Student: The target is an archaeal V-type proton ATPase subunit E.

Target sequence: MIEDYREKARREAQDMRDKAIIQIEMEASEILDRGIRRAREIRHNKIKKITEEIFERAWKEILEEYESRSREILLDLLEVGVEYVSEEPLIIEARDEIFEKVGKNNIIQLCERKGKKVVLRNGEVSTGFRVLSNDEKIWIESTLEGRFEECKRRLIPVIVKRLTGRRGETRV

Starting binder: MYQRLYFKNKPYLEIPIANRPIKASVSPSGDRVILYFSDGTYAIYDLSSEEAELIEESKATKEEFEKKLEEFLKE

The predicted pose of the binder on its target:
């Protein structure tokens, strides 16, 4: 009888210890999982912020180059733009300030060299030109802002790859 | 690099700069566009959904394309 009580007590004490160990391990696992998820979120936000800063600086540099070479850059944008639309006379839209920077005669001469008949029109366009078919059913926008956004879209994956520390890895 | 080609009240189409169209025409309904490229390819896109969808693409001589274009403009 006395030994039965002692054995029962030992078994119950062991069961209590086993349950406590399992609970501690479960709680530790939950803490680790939360910490890993938080660390991943912090890293993602830092990469996003650095990427945004890179493109903000790049845009400032592009604007500085534009300010120093505005006529040449605008003519290059127009030359590209007029090659995408074929129903003549093409409609060239831009803000009046853009037409003044380039000169309407220069625009007409460029289009004549490309074999394109054009009509010029004031419109709400970014830094550059909208080129429309004569029936206005098809158009493109050839702008500094549009070119930058296209380059940005292509470069984001490259920048993210570099920021994740992929350089110099030698093993599979 | 891509250039966006816009259509009135329709989804835009992205075209690789390396293969720009030498001809682009919209169907009378505005629901389709036909493109001819310098590499001798024509393509027809459906513009009636939220995104432009390629529905036909093939090689064609200039003469074959002009016949296809005539049929396309009659729909």
């Amino acid at each position: 009888m006395i030994e039965d009580y002692r054995e029962k007590a030992r078994r119950e004490a062991q069961d209590m210890r086993d349950k406590a160990i399992i609970q501690i391990e479960m709680e530790a696992s939950e803490i680790l999982d939360r910490g890993i998820r938080r660390a991943r979120e912090i890293r993602h936000n830092k990469i996003k912020k650095i990427t945004e800063e890179i493109f903000e600086r790049a845009w400032k540099e592009i604007l500085e180059e534009y300010e120093s070479r505005s006529r040449e850059i605008l003519l290059d944008l127009l030359e590209v733009g007029v090659e995408y639309v074929s129903e003549e006379p093409l409609i060239i839209e831009a803000r009046d300030e853009i037409f003044e920077k380039v000169g309407k005669n220069n625009i007409i001469q460029l289009c004549e060299r490309k074999g394109k008949k054009v009509v010029l029109r004031n419109g709400e366009v970014s830094t550059g030109f909208r080129v429309l078919s004569n029936d206005e059913k098809i158009w493109i926008e050839s702008t500094l802002e549009g070119r930058f956004e296209e380059c940005k879209r292509r470069l984001i994956p490259v920048i993210v790859k570099r920021l994740t520390g992929r350089r110099g890895e030698t093993r599979v | 690099m891509y250039q966006r080609l816009y259509f009135k009240n329709k989804p835009y189409l992205e075209i690789p700069i390396a293969n720009r169209p030498i001809k682009a025409s919209v169907s009378p309904s505005g629901d389709r566009v036909i493109l001819y490229f310098s590499d001798g390819t024509y393509a027809i896109y459906d513009l009636s959904s939220e995104e432009a969808e390629l529905i036909e693409e093939s090689k064609a001589t200039k003469e074959e394309f002009e016949k296809k274009l005539e049929e396309f403009l009659k729909e």

Tutor: None of these binders has been made or assayed, so every structure and every effect on binding is a prediction.

Student: What does the binder swap I17M do?

Tutor: Predicted affinity rises, and this mutant becomes the parent sequence. In a binder loop, isoleucine grazes the target's Y84 and R147, whereas methionine grazes V80 and Y84. Its flexible side chain may fit that helical surface better, though such light contacts explain little.

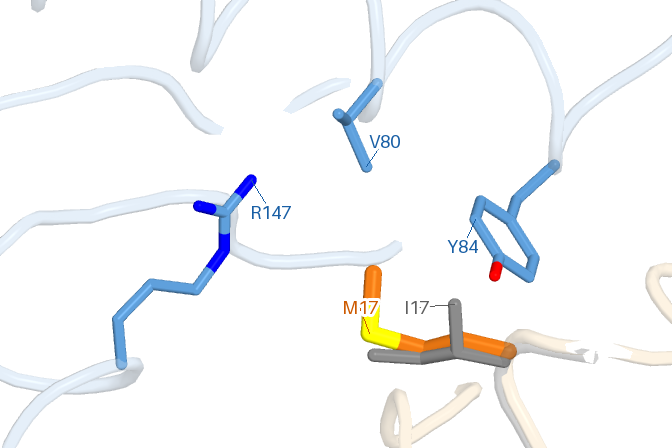
I17M beside target V80, Y84 and R147, with the old side chain gray, the new one orange and target residues blue. Each close-up shows one of several predicted models, with close polar atoms joined by dashes; the text counts only contacts that most of the models share.

Student: And M17N, at the same position?

Tutor: It scores about level with the parent sequence, so M17 stays. Asparagine hydrogen-bonds to target Y84, but the backbone hydrogen bond from binder Y2 to target E150 disappears. The gain and loss may cancel.

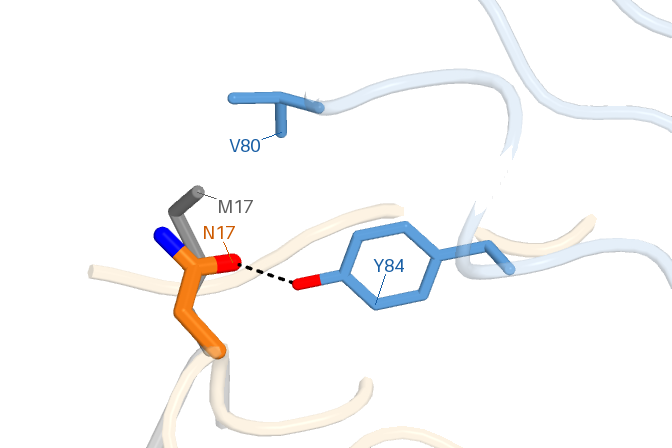
M17N with target V80 and Y84.

Student: What about L5S, F7L and K23E together?

Tutor: That mutant underperforms badly in silico and cannot be placed reliably on the target. In the parent sequence, first-strand L5 and loop residue F7 both rest against target I138, while K23 skims target S86. Shrinking the hydrophobic cover over I138 is a plausible cause, but no swap is isolated.

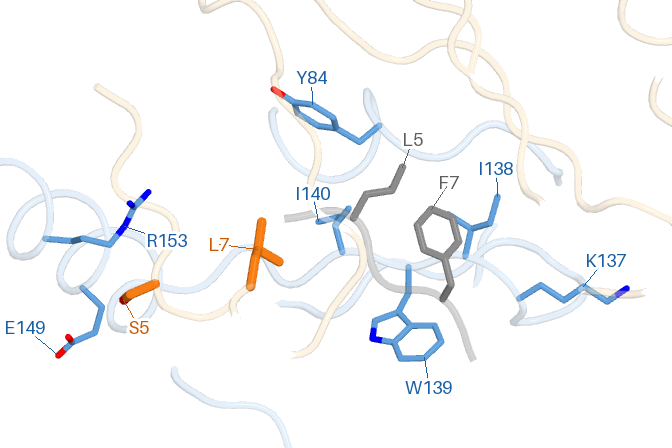
F7L and L5S overlaid on the parent's pose, with target residues including Y84, I138, W139 and I140.

Student: How does S25V fare?

Tutor: The predicted effect is neutral, and it is not kept. On the binder's third strand, serine and valine alike only brush target I138, so the added hydrophobic surface apparently finds little use.

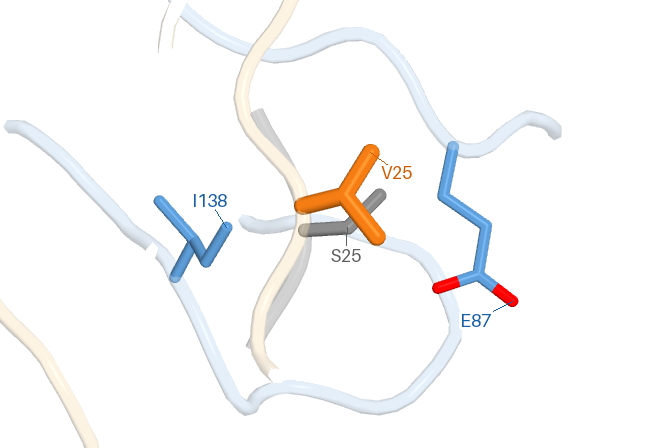
S25V with target E87 and I138.

Student: What happens with L5Q and R20P?

Tutor: Predicted affinity falls sharply, and no dependable binding arrangement emerges. Glutamine puts a polar group where leucine meets target I138, and proline removes a loop arginine that lies against target E83 and Y84. Proline also restricts the backbone. Either swap could be responsible.

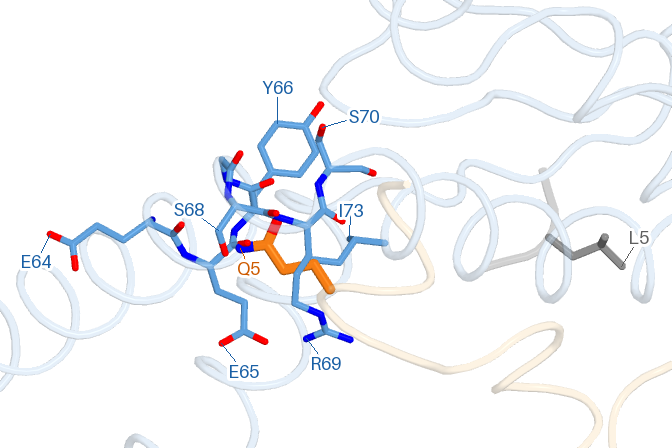
L5Q overlaid on the parent's pose, with target E64 through S70 and I73.

Student: And Y6W, K8R and A24Q?

Tutor: They score far below the parent sequence, leaving the binder's placement uncertain. Binder Y6 and K8 ordinarily pair backbone to backbone with target W139 and K137, while A24 sits lightly by target S86 and I138. All the replacements are bulkier, so crowding might disturb that pairing, even though Y6W and K8R look conservative.

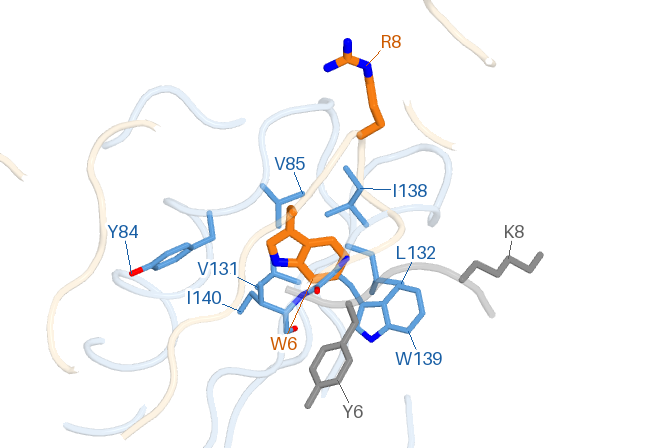
Y6W and K8R superimposed on the parent's pose, with target residues including I138, W139 and I140.

Student: What comes of Y2W, E14K and K23R?

Tutor: They are predicted to destabilize the complex greatly. Binder position 2 loses its backbone hydrogen bond to target E150. On the second strand, E14's salt bridge with target R153 gives way to a glancing contact between positive side chains. Position 23 skims target S86 as before. The charge reversal is a reasonable suspect, although its share is unknown.

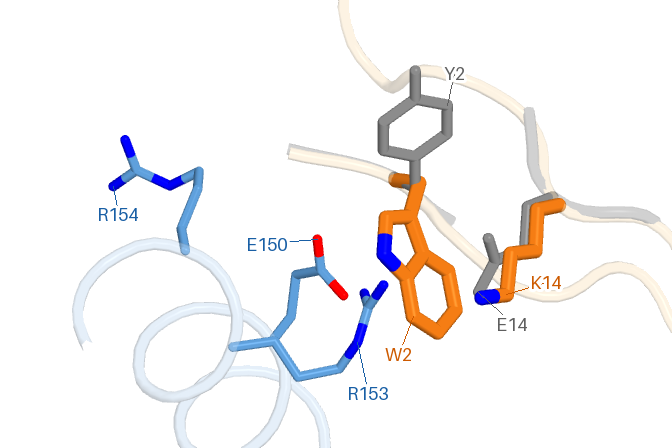
Y2W and E14K with target E150, R153 and R154.

Student: What does Y6R do alone?

Tutor: The predicted effect is strongly negative, with no trustworthy docked structure. Besides pairing through its backbone, binder Y6 nestles against target W139. Arginine has the same backbone groups, so the side chain evidently matters. Perhaps a long, positively charged one supports this strand pairing poorly.

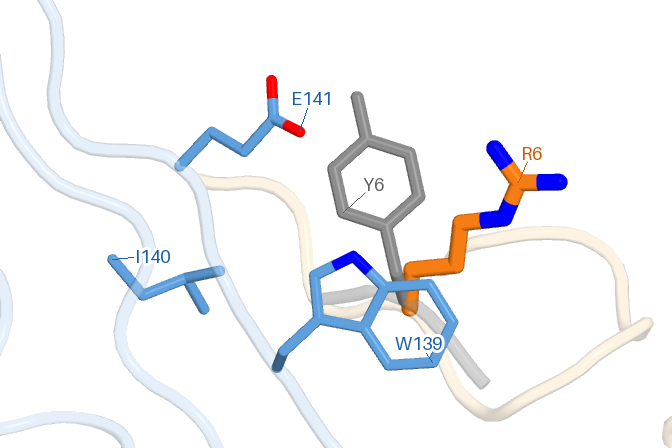
Y6R overlaid on the parent's pose, with target W139, I140 and E141.

Student: How about I22L with S25R?

Tutor: This mutant outperforms the parent sequence in silico, and both swaps carry forward. Binder position 22 just grazes target S86 either way. R25, however, reaches the target's loop residue E87 and forms a salt bridge, where serine only brushed I138. Since valine there made little difference, reach and charge probably explain the gain, though I22L may contribute.

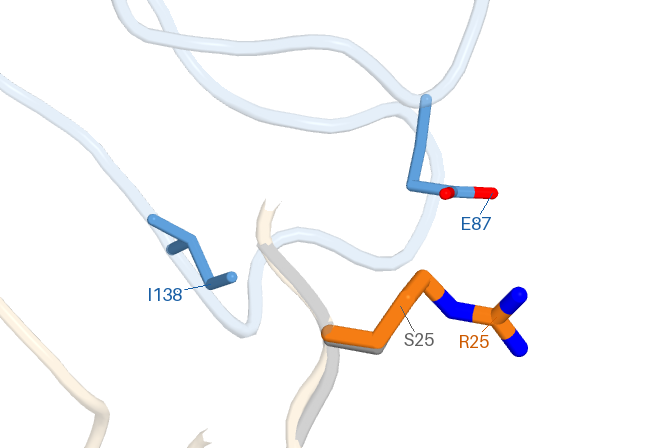
S25R with target E87 and I138.

Student: What about Y6N, E14V and K23Q?

Tutor: Predicted affinity falls. Binder N6 keeps the backbone pairing and packing with target W139, even adding a hydrogen bond to its backbone, and Q23 remains peripheral. But V14 gives up the salt bridge to target R153, and binder Y2 loses its bond to target E150. Those losses along the helix may outweigh anything asparagine adds.

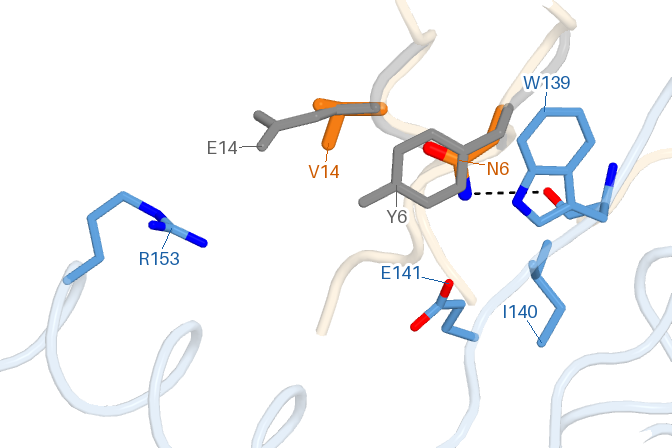
Y6N and E14V with target W139, I140, E141 and R153.

Student: And Y2K, R4E and E14Q?

Tutor: That mutant scores far lower, and its position on the target is unresolved. R4E looks attractive on paper, because binder R4 sits near the similarly charged target R153. Yet E14Q removes the charge already paired with R153, and Y2K alters the residue bonded to target E150. What R4E would do alone remains open.

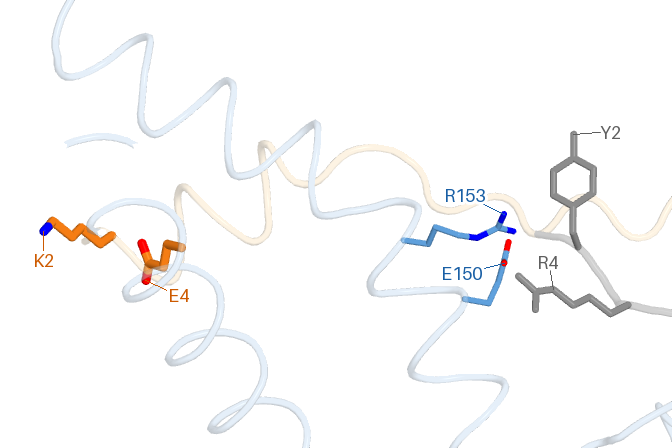
Y2K and R4E superimposed on the parent's pose, with target E150 and R153.

Student: What do L5Y, S27N and I55L do?

Tutor: They are predicted to stabilize the complex, and all join the parent sequence. Where leucine leaned on target I138, Y5 spans Y84, I138 and I140 and hydrogen-bonds to the backbone of Y84. A large ring with a polar tip seems well suited to that patch. Loop residue N27 comes into faint contact with target K137, while position 55 stays off the interface.

Elsewhere, binder K8 gains packing against target E136, and binder R20 and P28 gain hydrogen bonds with target E83 and K137, respectively. Y5 is the likeliest contributor, but the swaps are not separated.

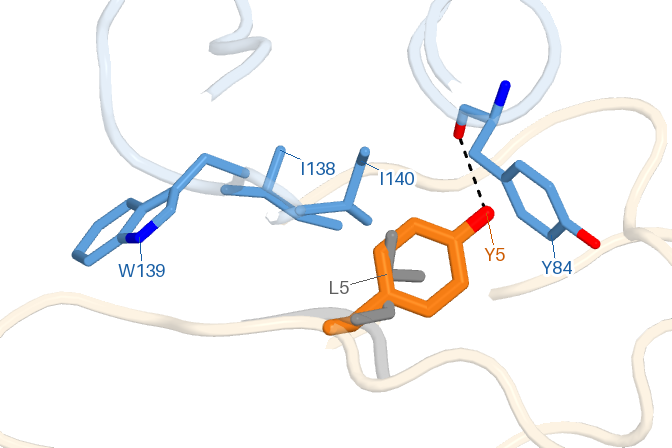
L5Y with target Y84, I138, W139 and I140.

Student: How do Q3F, E14A and P21V fare?

Tutor: Predicted affinity drops steeply, and there is no reliable complex to inspect. Binder Q3 lies against target Y84 and I140 and hydrogen-bonds to R147, which a phenylalanine side chain cannot do. Alanine cannot keep the salt bridge to target R153, and valine replaces a rigid loop proline resting on Y84. Any of these could matter.

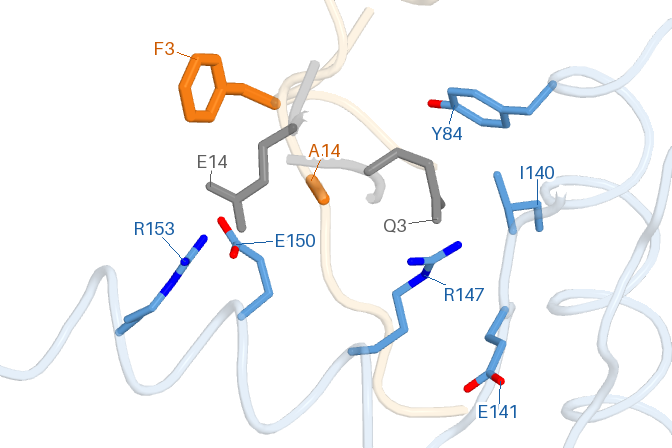
Q3F and E14A overlaid on the parent's pose, with target residues including Y84, I140, R147 and R153.

Student: What about Y5I, A24V and N27Y?

Tutor: The mutant underperforms in silico. Binder I5 still meets target Y84 and I140, but loses the packing on I138 and the bond to Y84's backbone. V24 picks up I138 and a backbone hydrogen bond to target S86, while Y27 makes no lasting contact. Binder K8 trades its packing on target E136 and W139 for backbone pairing with K137, and binder R20 loses its bond to target E83's backbone. The new contacts apparently fail to repay the losses.

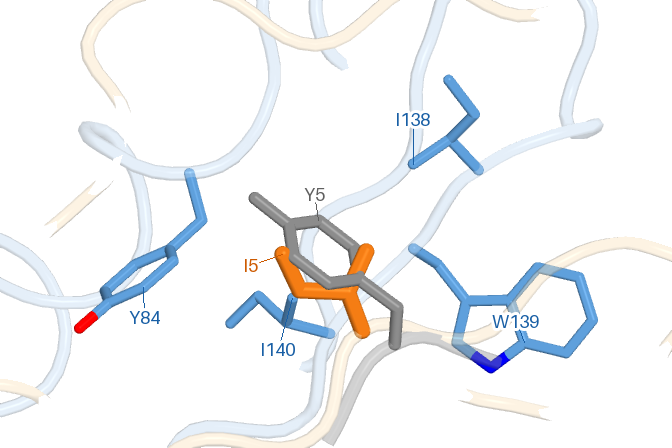
Y5I with target Y84, I138, W139 and I140.

Student: And K8Y with N27L?

Tutor: The predicted effect is negative and large, with no convincing binding geometry. Binder K8 lies against target E136 and W139, where lysine can offer both a positive charge and a flexible hydrocarbon stem. A stiff, neutral tyrosine may suit that spot less well. N27 only grazes target K137, but its swap cannot be ruled out.

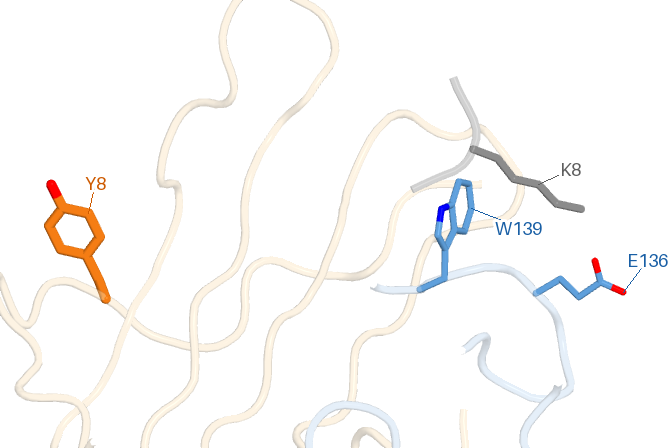
K8Y superimposed on the parent's pose, with target E136 and W139.

Student: Which design comes out best overall?

Tutor: The one carrying L5Y, I17M, I22L, S25R, S27N and I55L, which scores far above the starting binder and has a confidently predicted interface.

Its sequence: MYQRYYFKNKPYLEIPMANRPLKARVNPSGDRVILYFSDGTYAIYDLSSEEAELLEESKATKEEFEKKLEEFLKE

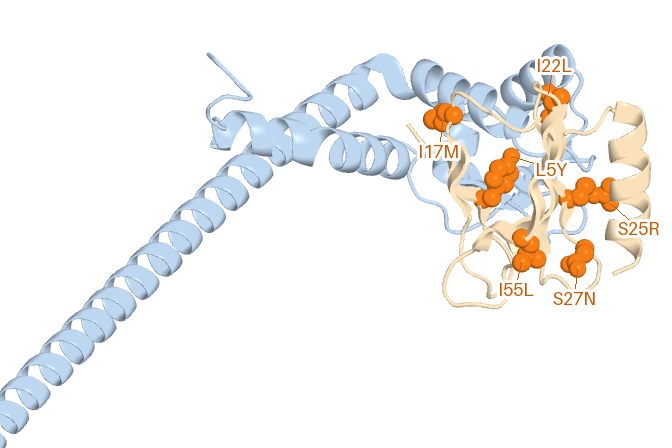
The whole final complex, with the target pale blue, the binder pale orange and side chains that differ from the start as orange spheres.

Student: So what does this target want from a binder?

Tutor: The predictions favor a first strand that pairs with the backbone of target W139 and covers the patch formed by Y84, I138 and I140. Tyrosine looks best among the residues tried at binder position 5, combining broad packing with a hydrogen bond. Around it, the favored binder keeps a hydrogen-bonding glutamine at 3, tyrosine at 6, a hydrophobic ring at 7 and lysine at 8.

Beyond that core, they favor complementary charges: binder E14 with target R153, R20 with E83, and R25 with E87. Methionine is preferred to isoleucine at binder position 17, and rests against target R147 in the final model.

The clearest thing to avoid is arginine at binder position 6. Mutants that put serine or glutamine at 5, or replace K8 or E14, also consistently score lower, although those warnings come from combined swaps and are less certain.